# Nanobody swaps against a Bacteroidota Rhs protein

The target was the type IV secretion protein Rhs from Bacteroidota.

Target sequence: MKATKYILIVLAIASLNSGIAAQNSRTERKIRSIVVTQEKYDMLVTRKYKESEQYFDNRGNLVEDITYKQGKISKHFKYQYDADNNKIREEEYDPAGRLIEYSEYKYENGLRVEKNVYDPNKKLKSRKIYQYTEY

Starting nanobody, numbered sequentially along the chain: QVQLVESGGGLVQPRGSLRLSCAASGFTSDLDSMSWYRQAPGKEREMVSTIFIGSGATNYSDSVKGRFTISRDNAKNTVYLHMNSLKPEDTAVYYCNARGFAGRPWGQGTQVTVSS

Predicted complex (target, then binder):
């Protein structure tokens, strides 16, 4: 029976905001990144492998996601959001850090109306159009 | 159109546990994230937890960190909220919400009551 032990290492950046009076300022902690490292134990050696890296903006939106398999990048995505926290751009990168595809999203009155997928040379590969009927 | 149905609410004693489910149906292929919100009587609806569909990343409000866990099953049509160490302050109607597609559809809600 094999037991795999996990040690979760969370890199958190905490900021203390000093307002007009430091004793009255509210401390808000927002996680800017999460790095998950897996340690595997066998009979003679401990090995450390990064499993994932996740980065967030100050509004809590996921802006970058990296997943590793066997120490190598498996998935790598970046995201951008508008002021209303709608995702407006998604980028996919290969393990070497080169852009392989990106998407742009358009919204009208808070509703997604278009999704456009491009190759790295900005050539449109596909477009999805959303149409709505309101009462 | 995405339809969301919550279930699993009920009456529970303090320090108890409960699992809520949110079943999503309809055009789910374009969802960016699914979230749990809650609203207690006389209070504004507040975010509890979010799971980002593509990445599996999760985020929690400070009031529930370490006590609640959001997860998604392999079919990717159901999201769960595992609630542990429940407190009377957790009493609320819990709502599931989706983002990315046509607006931000909401479920009808499921009542969670933690006895005092």

All structures and binding outcomes here are predictions drawn from modeled interfaces, and none was measured.

Mutant 1. The swap p.Asp32Gly, in CDR1 of the starting design, was predicted to weaken binding greatly. Binder Asp32 had rested against target Lys87 and formed salt bridges with it and with target Arg112. Glycine offers no charge to these basic residues, which may be why the model could not place the mutant reliably.

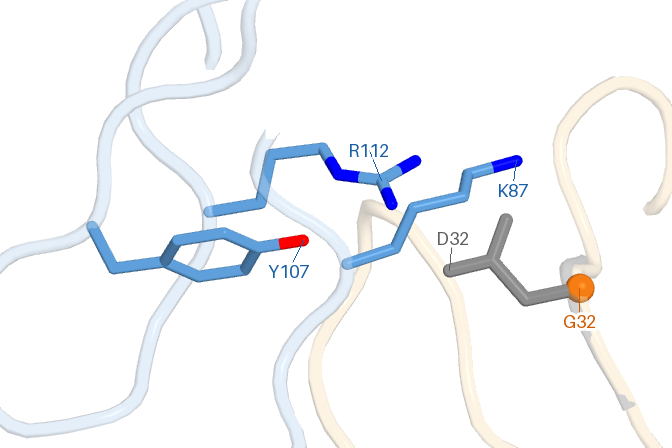
The swap p.Asp32Gly laid onto the earlier pose near target Lys87, Tyr107 and Arg112, with the old side chain gray, the new one orange and target residues blue. In every panel, a dashed line is a polar contact in that particular model; a bond that most other predictions lack is treated as absent in the text.

Mutant 2. With p.Asp32Tyr + p.Gly100Phe, the nanobody was far less likely to bind, by the model. No dependable pose emerged. Tyrosine removed the charge facing target Lys87 and Arg112, while phenylalanine added bulk where the CDR3 backbone had hydrogen-bonded to Arg112. Either could have been responsible.

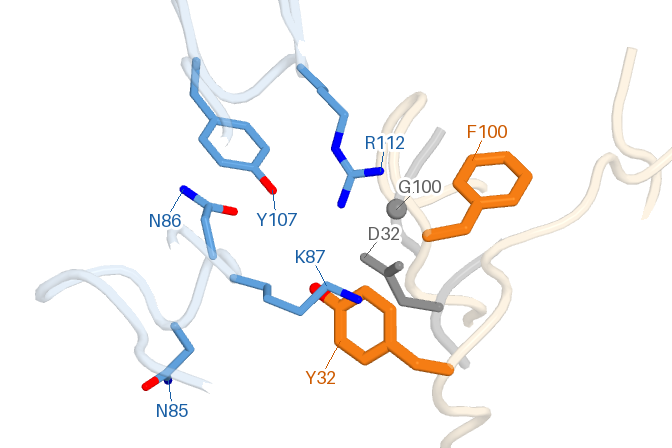
The swaps p.Asp32Tyr + p.Gly100Phe, shown with target Asn85, Asn86, Lys87 and Arg112.

Mutant 3. The CDR2 pair p.Phe52Val + p.Asn59His was strongly disfavored by the calculation. Binder Phe52 had lain against target Asn61 and Leu62, and binder Asn59 had hydrogen-bonded to the backbone of target Gly60. Valine might have been too short, or histidine ill-shaped for that bond, but the pose was too uncertain to tell.

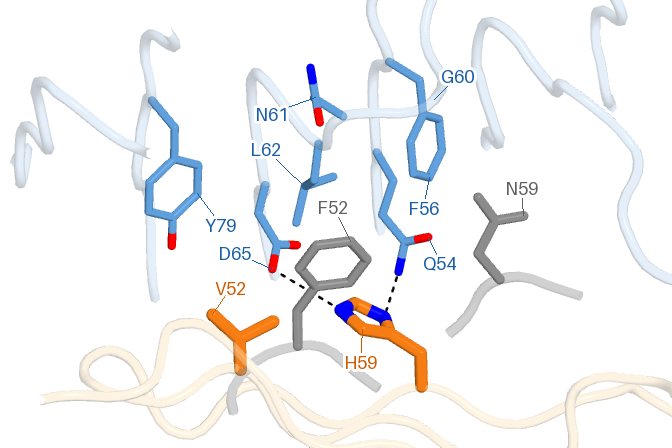
The swaps p.Phe52Val + p.Asn59His, shown with target Gly60, Asn61 and Leu62.

Mutant 4. For p.Gly54Ser + p.Gly100Asn, the predicted effect was strongly negative. Binder Gly54 had made no lasting contact, whereas binder Gly100 had bonded to target Arg112 through its backbone. The model found no trustworthy arrangement, and the two swaps could not be separated. The starting design remained the running best.

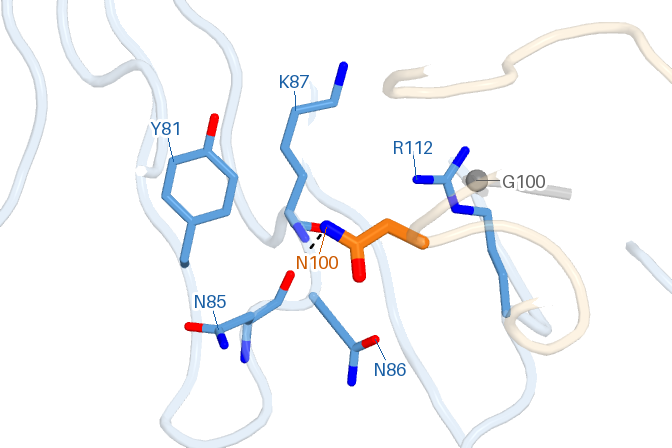
The swap p.Gly100Asn, shown with target Asn85, Asn86, Lys87 and Arg112.

Mutant 5. The combination p.Ala57Ser + p.Phe101Glu was predicted to be beneficial and became the running best. Binder Ala57 had simply touched target Gln54 and Leu62, but the serine hydroxyl hydrogen-bonded to target Gln54 and Asp65. Binder Glu101 lost the phenylalanine's contact with target Tyr130.

As the pose shifted, binder Ser55 bonded to target Asp65 and met target Phe77, the backbone of binder Thr58 bonded to target Gln54, and binder Asn59 released target Gly60. The richer polar network plausibly helped, though neither swap was tested alone.

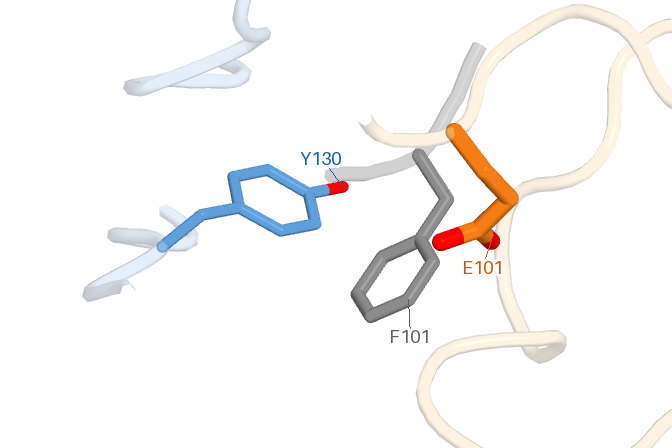
The swap p.Phe101Glu, shown with target Tyr130.

Mutant 6. The calculation favored p.Ala102Gly, which was carried forward. Binder Ala102 had only grazed target Leu111 and Tyr132, whereas glycine made a backbone hydrogen bond to Tyr132. Removing the methyl group perhaps let CDR3 adopt the shape this bond needed, outweighing a lost bond between binder Arg99 and target Asn61.

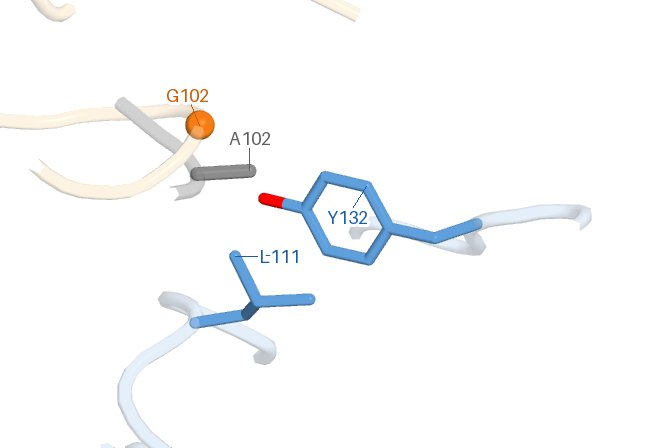
The swap p.Ala102Gly, shown with target Leu111 and Tyr132.

Mutant 7. The swap p.Ser57Tyr made the nanobody much less likely to bind, by the model. The hydrogen bonds from binder Ser57 to target Gln54 and Asp65 gave way to an unresolved pose. Tyrosine also carries a hydroxyl, but its ring probably held that group too far out and crowded the site.

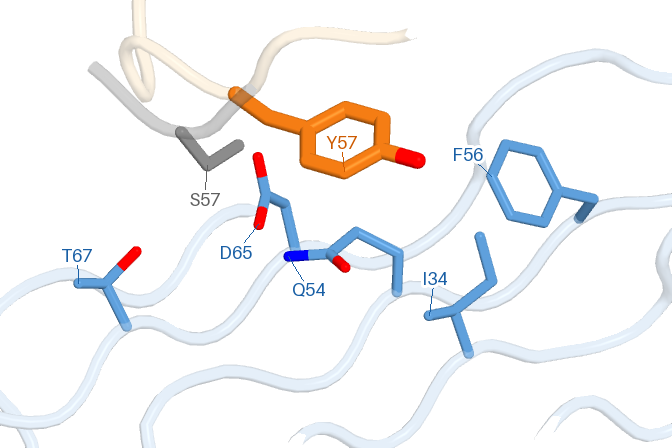
The swap p.Ser57Tyr, shown with target Gln54, Phe56, Asp65 and Thr67.

Mutant 8. Together, p.Met34Ile + p.Gly54Ser were predicted to strengthen binding, and both entered the running best. Binder residue 34 had no persistent target contact before or after. Binder Gly54 had just brushed target Lys75 and Phe77, while serine settled against Phe77 and hydrogen-bonded to target Glu90. A like-charge encounter between binder Asp32 and Glu90 also disappeared. Since the same serine had appeared in mutant 4, suspicion there now fell on p.Gly100Asn, although the backgrounds differed.

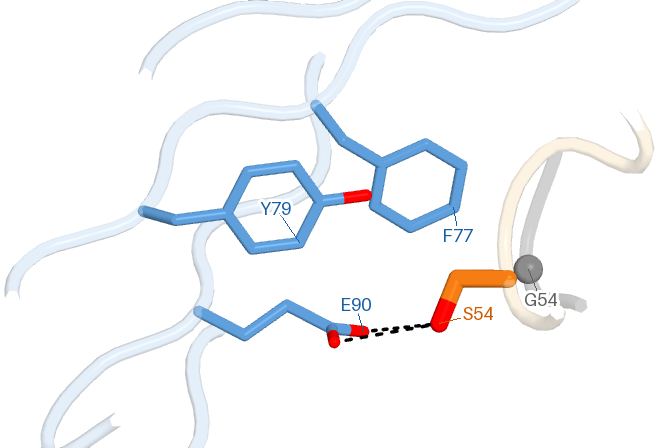
The swap p.Gly54Ser, shown with target Phe77, Tyr79 and Glu90.

Mutant 9. The predicted effect of p.Asp30Gln + p.Ser55Val was sharply negative. Binder Asp30 had formed salt bridges with target Lys115 and Lys128, a hydrogen bond with target Tyr130 and a backbone bond with target Arg112. Neutral glutamine kept only a faint touch on Arg112. Binder Val55 leaned on target Asp65 but lacked serine's hydroxyl to bond with it. The pose moved, and binder Ser54 and Thr58 lost their bonds too, so damage at both loops may have contributed.

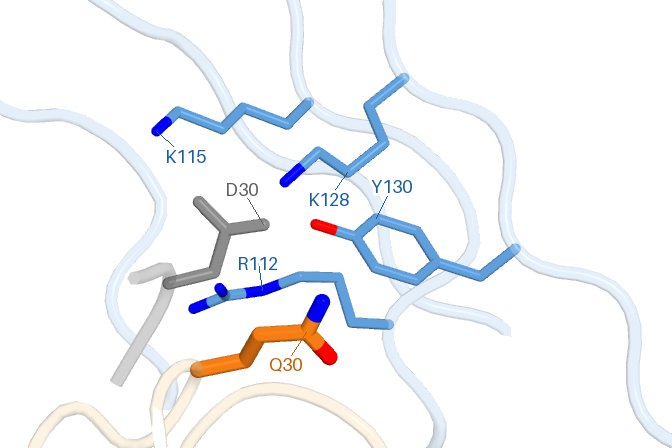
The swap p.Asp30Gln, shown with target Arg112, Lys115, Lys128 and Tyr130.

Mutant 10. The reversion p.Ser54Gly was predicted to be deleterious. Glycine made a backbone bond to target Lys75 but gave up serine's contacts with target Phe77 and Glu90. Binder Asp32 again sat near the like-charged Glu90, and a new bond from binder Ser29 to target Lys128 evidently did not compensate. With Ile34 retained, this mutant isolated a contribution from binder Ser54.

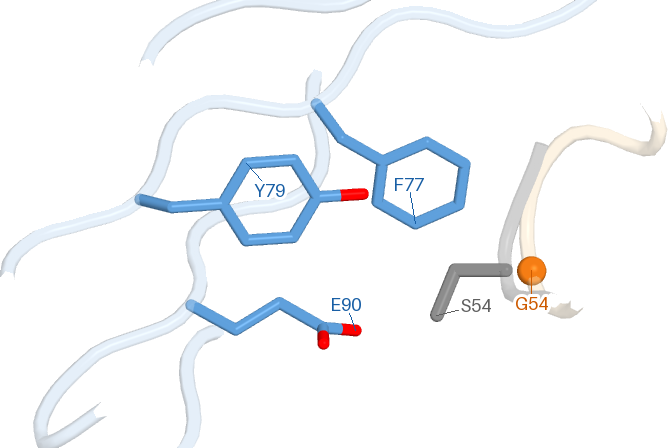
The swap p.Ser54Gly, shown with target Phe77, Tyr79 and Glu90.

Mutant 11. The calculation heavily disfavored p.Gly100Ala. In the running best, binder Gly100 only skimmed target Arg112, and alanine held no regular contact. The pose shifted, breaking the bonds from binder Gly102 to target Tyr132 and from binder Arg104 to target Asn86, while binder Arg99 regained target Asn61. Glycine seemed to matter for the shape of CDR3, consistent with the phenylalanine and asparagine mutants.

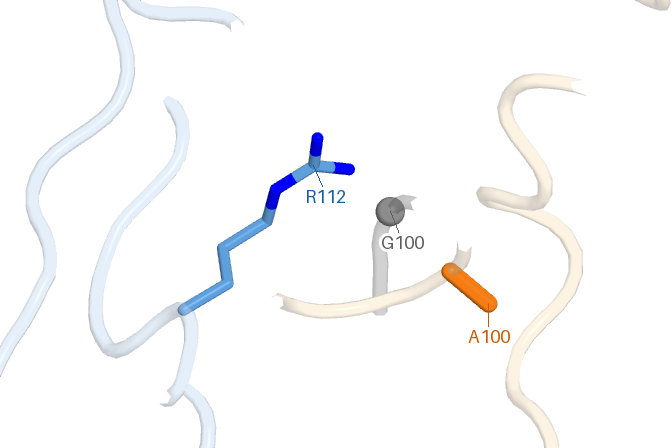
The swap p.Gly100Ala, shown with target Arg112.

Mutant 12. The swap p.Asp32Glu was predicted to weaken binding severely. Glutamate preserved the charge that had paired with target Lys87 and Arg112, yet the model could not settle on a pose. Alongside the glycine and tyrosine mutants, this suggested that the site needed both a negative charge and aspartate's shorter reach.

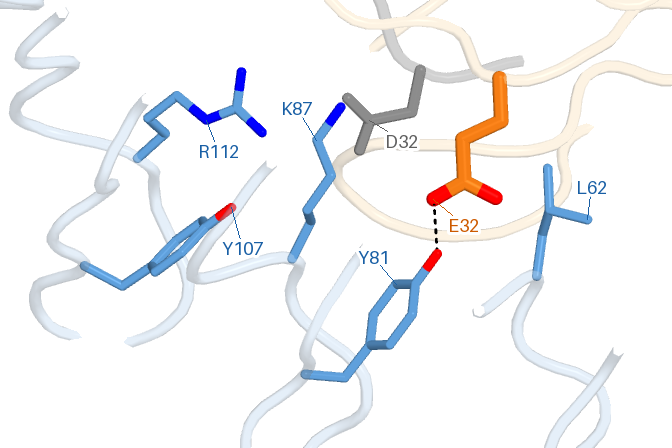
The swap p.Asp32Glu, shown with target Tyr81, Lys87, Tyr107 and Arg112.

Mutant 13. By the model, p.Ser55Thr + p.Ser57Leu left the nanobody far less likely to bind. Both binder serines had hydrogen-bonded to target Asp65, and Ser57 also to target Gln54. Threonine kept a hydroxyl but added a branch, while leucine was larger and nonpolar. Crowding was plausible, but without a credible pose neither swap could be singled out.

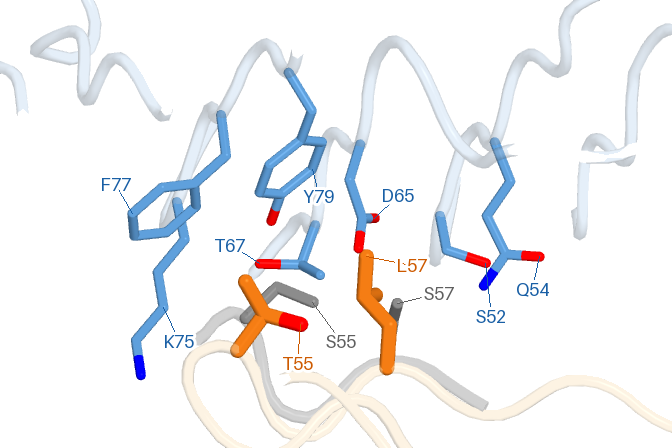
The swaps p.Ser55Thr + p.Ser57Leu laid onto the earlier pose near target Gln54, Asp65 and Phe77.

Mutant 14. For p.Gly102Leu, the predicted effect was negative. Leucine lay against target Tyr132 but lost glycine's backbone bond to it. Bonds gained from binder Arg99 to target Asn61, and between the backbones of binder Glu101 and target Arg112, apparently fell short. As with alanine, a side chain here seemed to obstruct the bond to Tyr132.

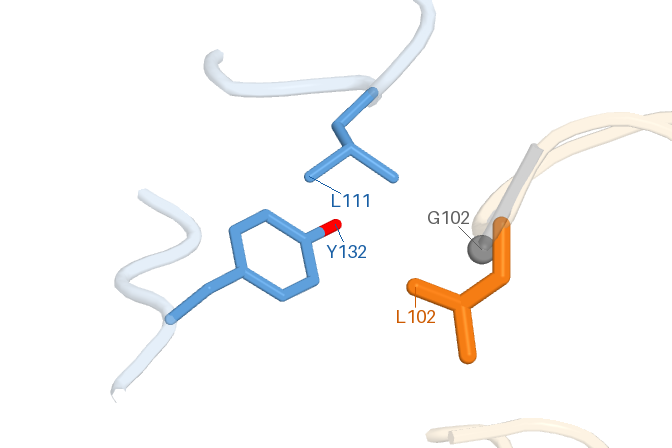
The swap p.Gly102Leu, shown with target Leu111 and Tyr132.

Mutant 15. The swap p.Asp30Leu was predicted to be highly deleterious. No convincing complex was obtained. Leucine is close to aspartate in shape but cannot pair with target Lys115 and Lys128, and its side chain cannot hydrogen-bond to target Tyr130. Like the glutamine mutant, it pointed to a need for the carboxylate.

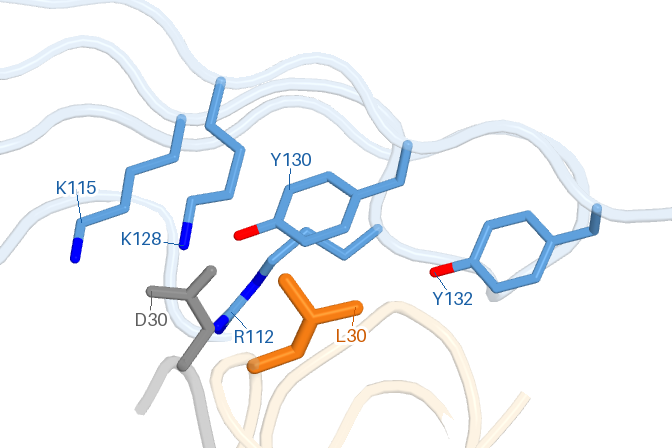
The swap p.Asp30Leu laid onto the earlier pose near target Arg112, Lys115, Lys128 and Tyr130.

Mutant 16. The pair p.Phe52Tyr + p.Ser54Ile was disfavored by the calculation. In a shifted pose, binder Tyr52 touched target Leu62 as phenylalanine had. Binder Ile54 stayed against target Phe77 and made a backbone bond to target Lys75, but lost the bond to target Glu90. That loss echoed mutant 10 and was the likelier cause, though the tyrosine was not tested separately.

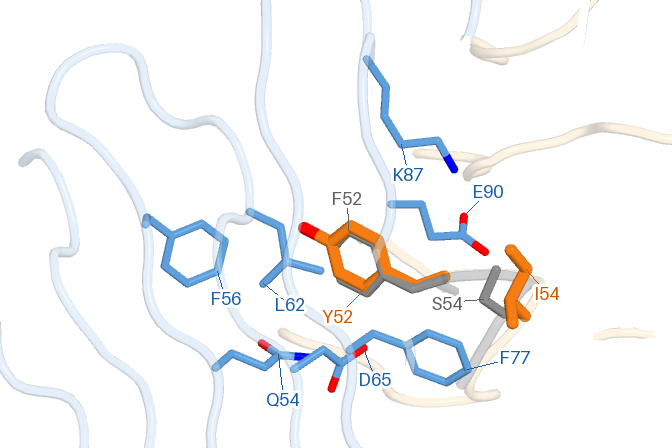
The swaps p.Phe52Tyr + p.Ser54Ile, shown with target Leu62, Phe77 and Glu90.

Mutant 17. The swaps p.Ser57Ala + p.Arg104Asn were predicted to weaken binding. Binder Ala57 traded the hydrogen bonds to target Gln54 and Asp65 for simple contact with target Gln54 and Leu62. Binder Asn104 kept a bond to target Asn86 but lost arginine's reach to the backbone of target Asp84 and Asn85. The pose shifted, parting binder Asp30 from target Lys115 and binder Ser54 from target Phe77 and Glu90. Either swap could have driven this.

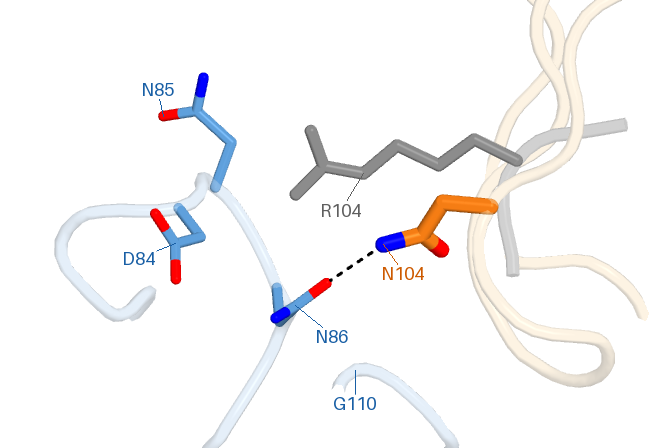
The swap p.Arg104Asn, shown with target Asp84, Asn85 and Asn86.

The best design overall was mutant 8, carrying p.Met34Ile + p.Gly54Ser + p.Ala57Ser + p.Phe101Glu + p.Ala102Gly. It was far more likely to bind than the start, by the model, and its interface was predicted with confidence.

Final sequence: QVQLVESGGGLVQPRGSLRLSCAASGFTSDLDSISWYRQAPGKEREMVSTIFISSGSTNYSDSVKGRFTISRDNAKNTVYLHMNSLKPEDTAVYYCNARGEGGRPWGQGTQVTVSS

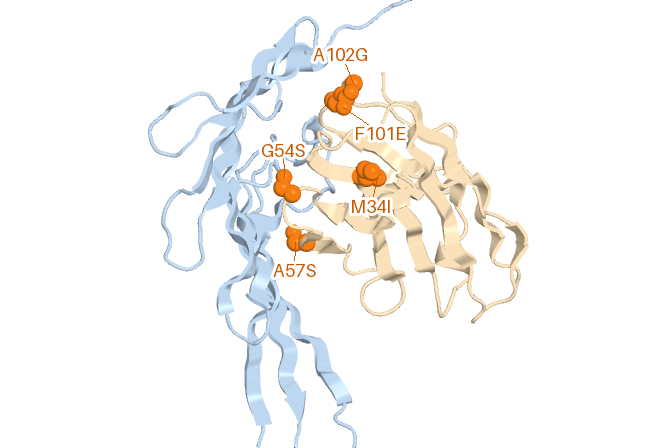
The final complex, with the target pale blue, the binder pale orange and side chains that differ from the start as orange spheres.

Against this target, the predictions favored aspartates at binder positions 30 and 32, the first facing target Lys115, Lys128 and Tyr130, and the second target Lys87 and Arg112. In CDR2 they favored small hydroxyl side chains: Ser54 toward target Glu90 and Phe77 and, on evidence from paired swaps only, Ser55 and Ser57 toward target Asp65. In CDR3 they favored glycine at 100 and 102, apparently letting the backbone reach target Tyr132.

Binder Phe52 against target Leu62, and binder Arg104 along target Asp84 to Asn86, were retained but never tested alone. The separate worth of binder Ile34 and Glu101 also stayed unknown, although Glu101 lay against target Tyr130 in the final model.

The predictions argued against neutralizing either aspartate, lengthening Asp32, placing bulky or nonpolar residues at the CDR2 serines, or giving either CDR3 glycine a side chain.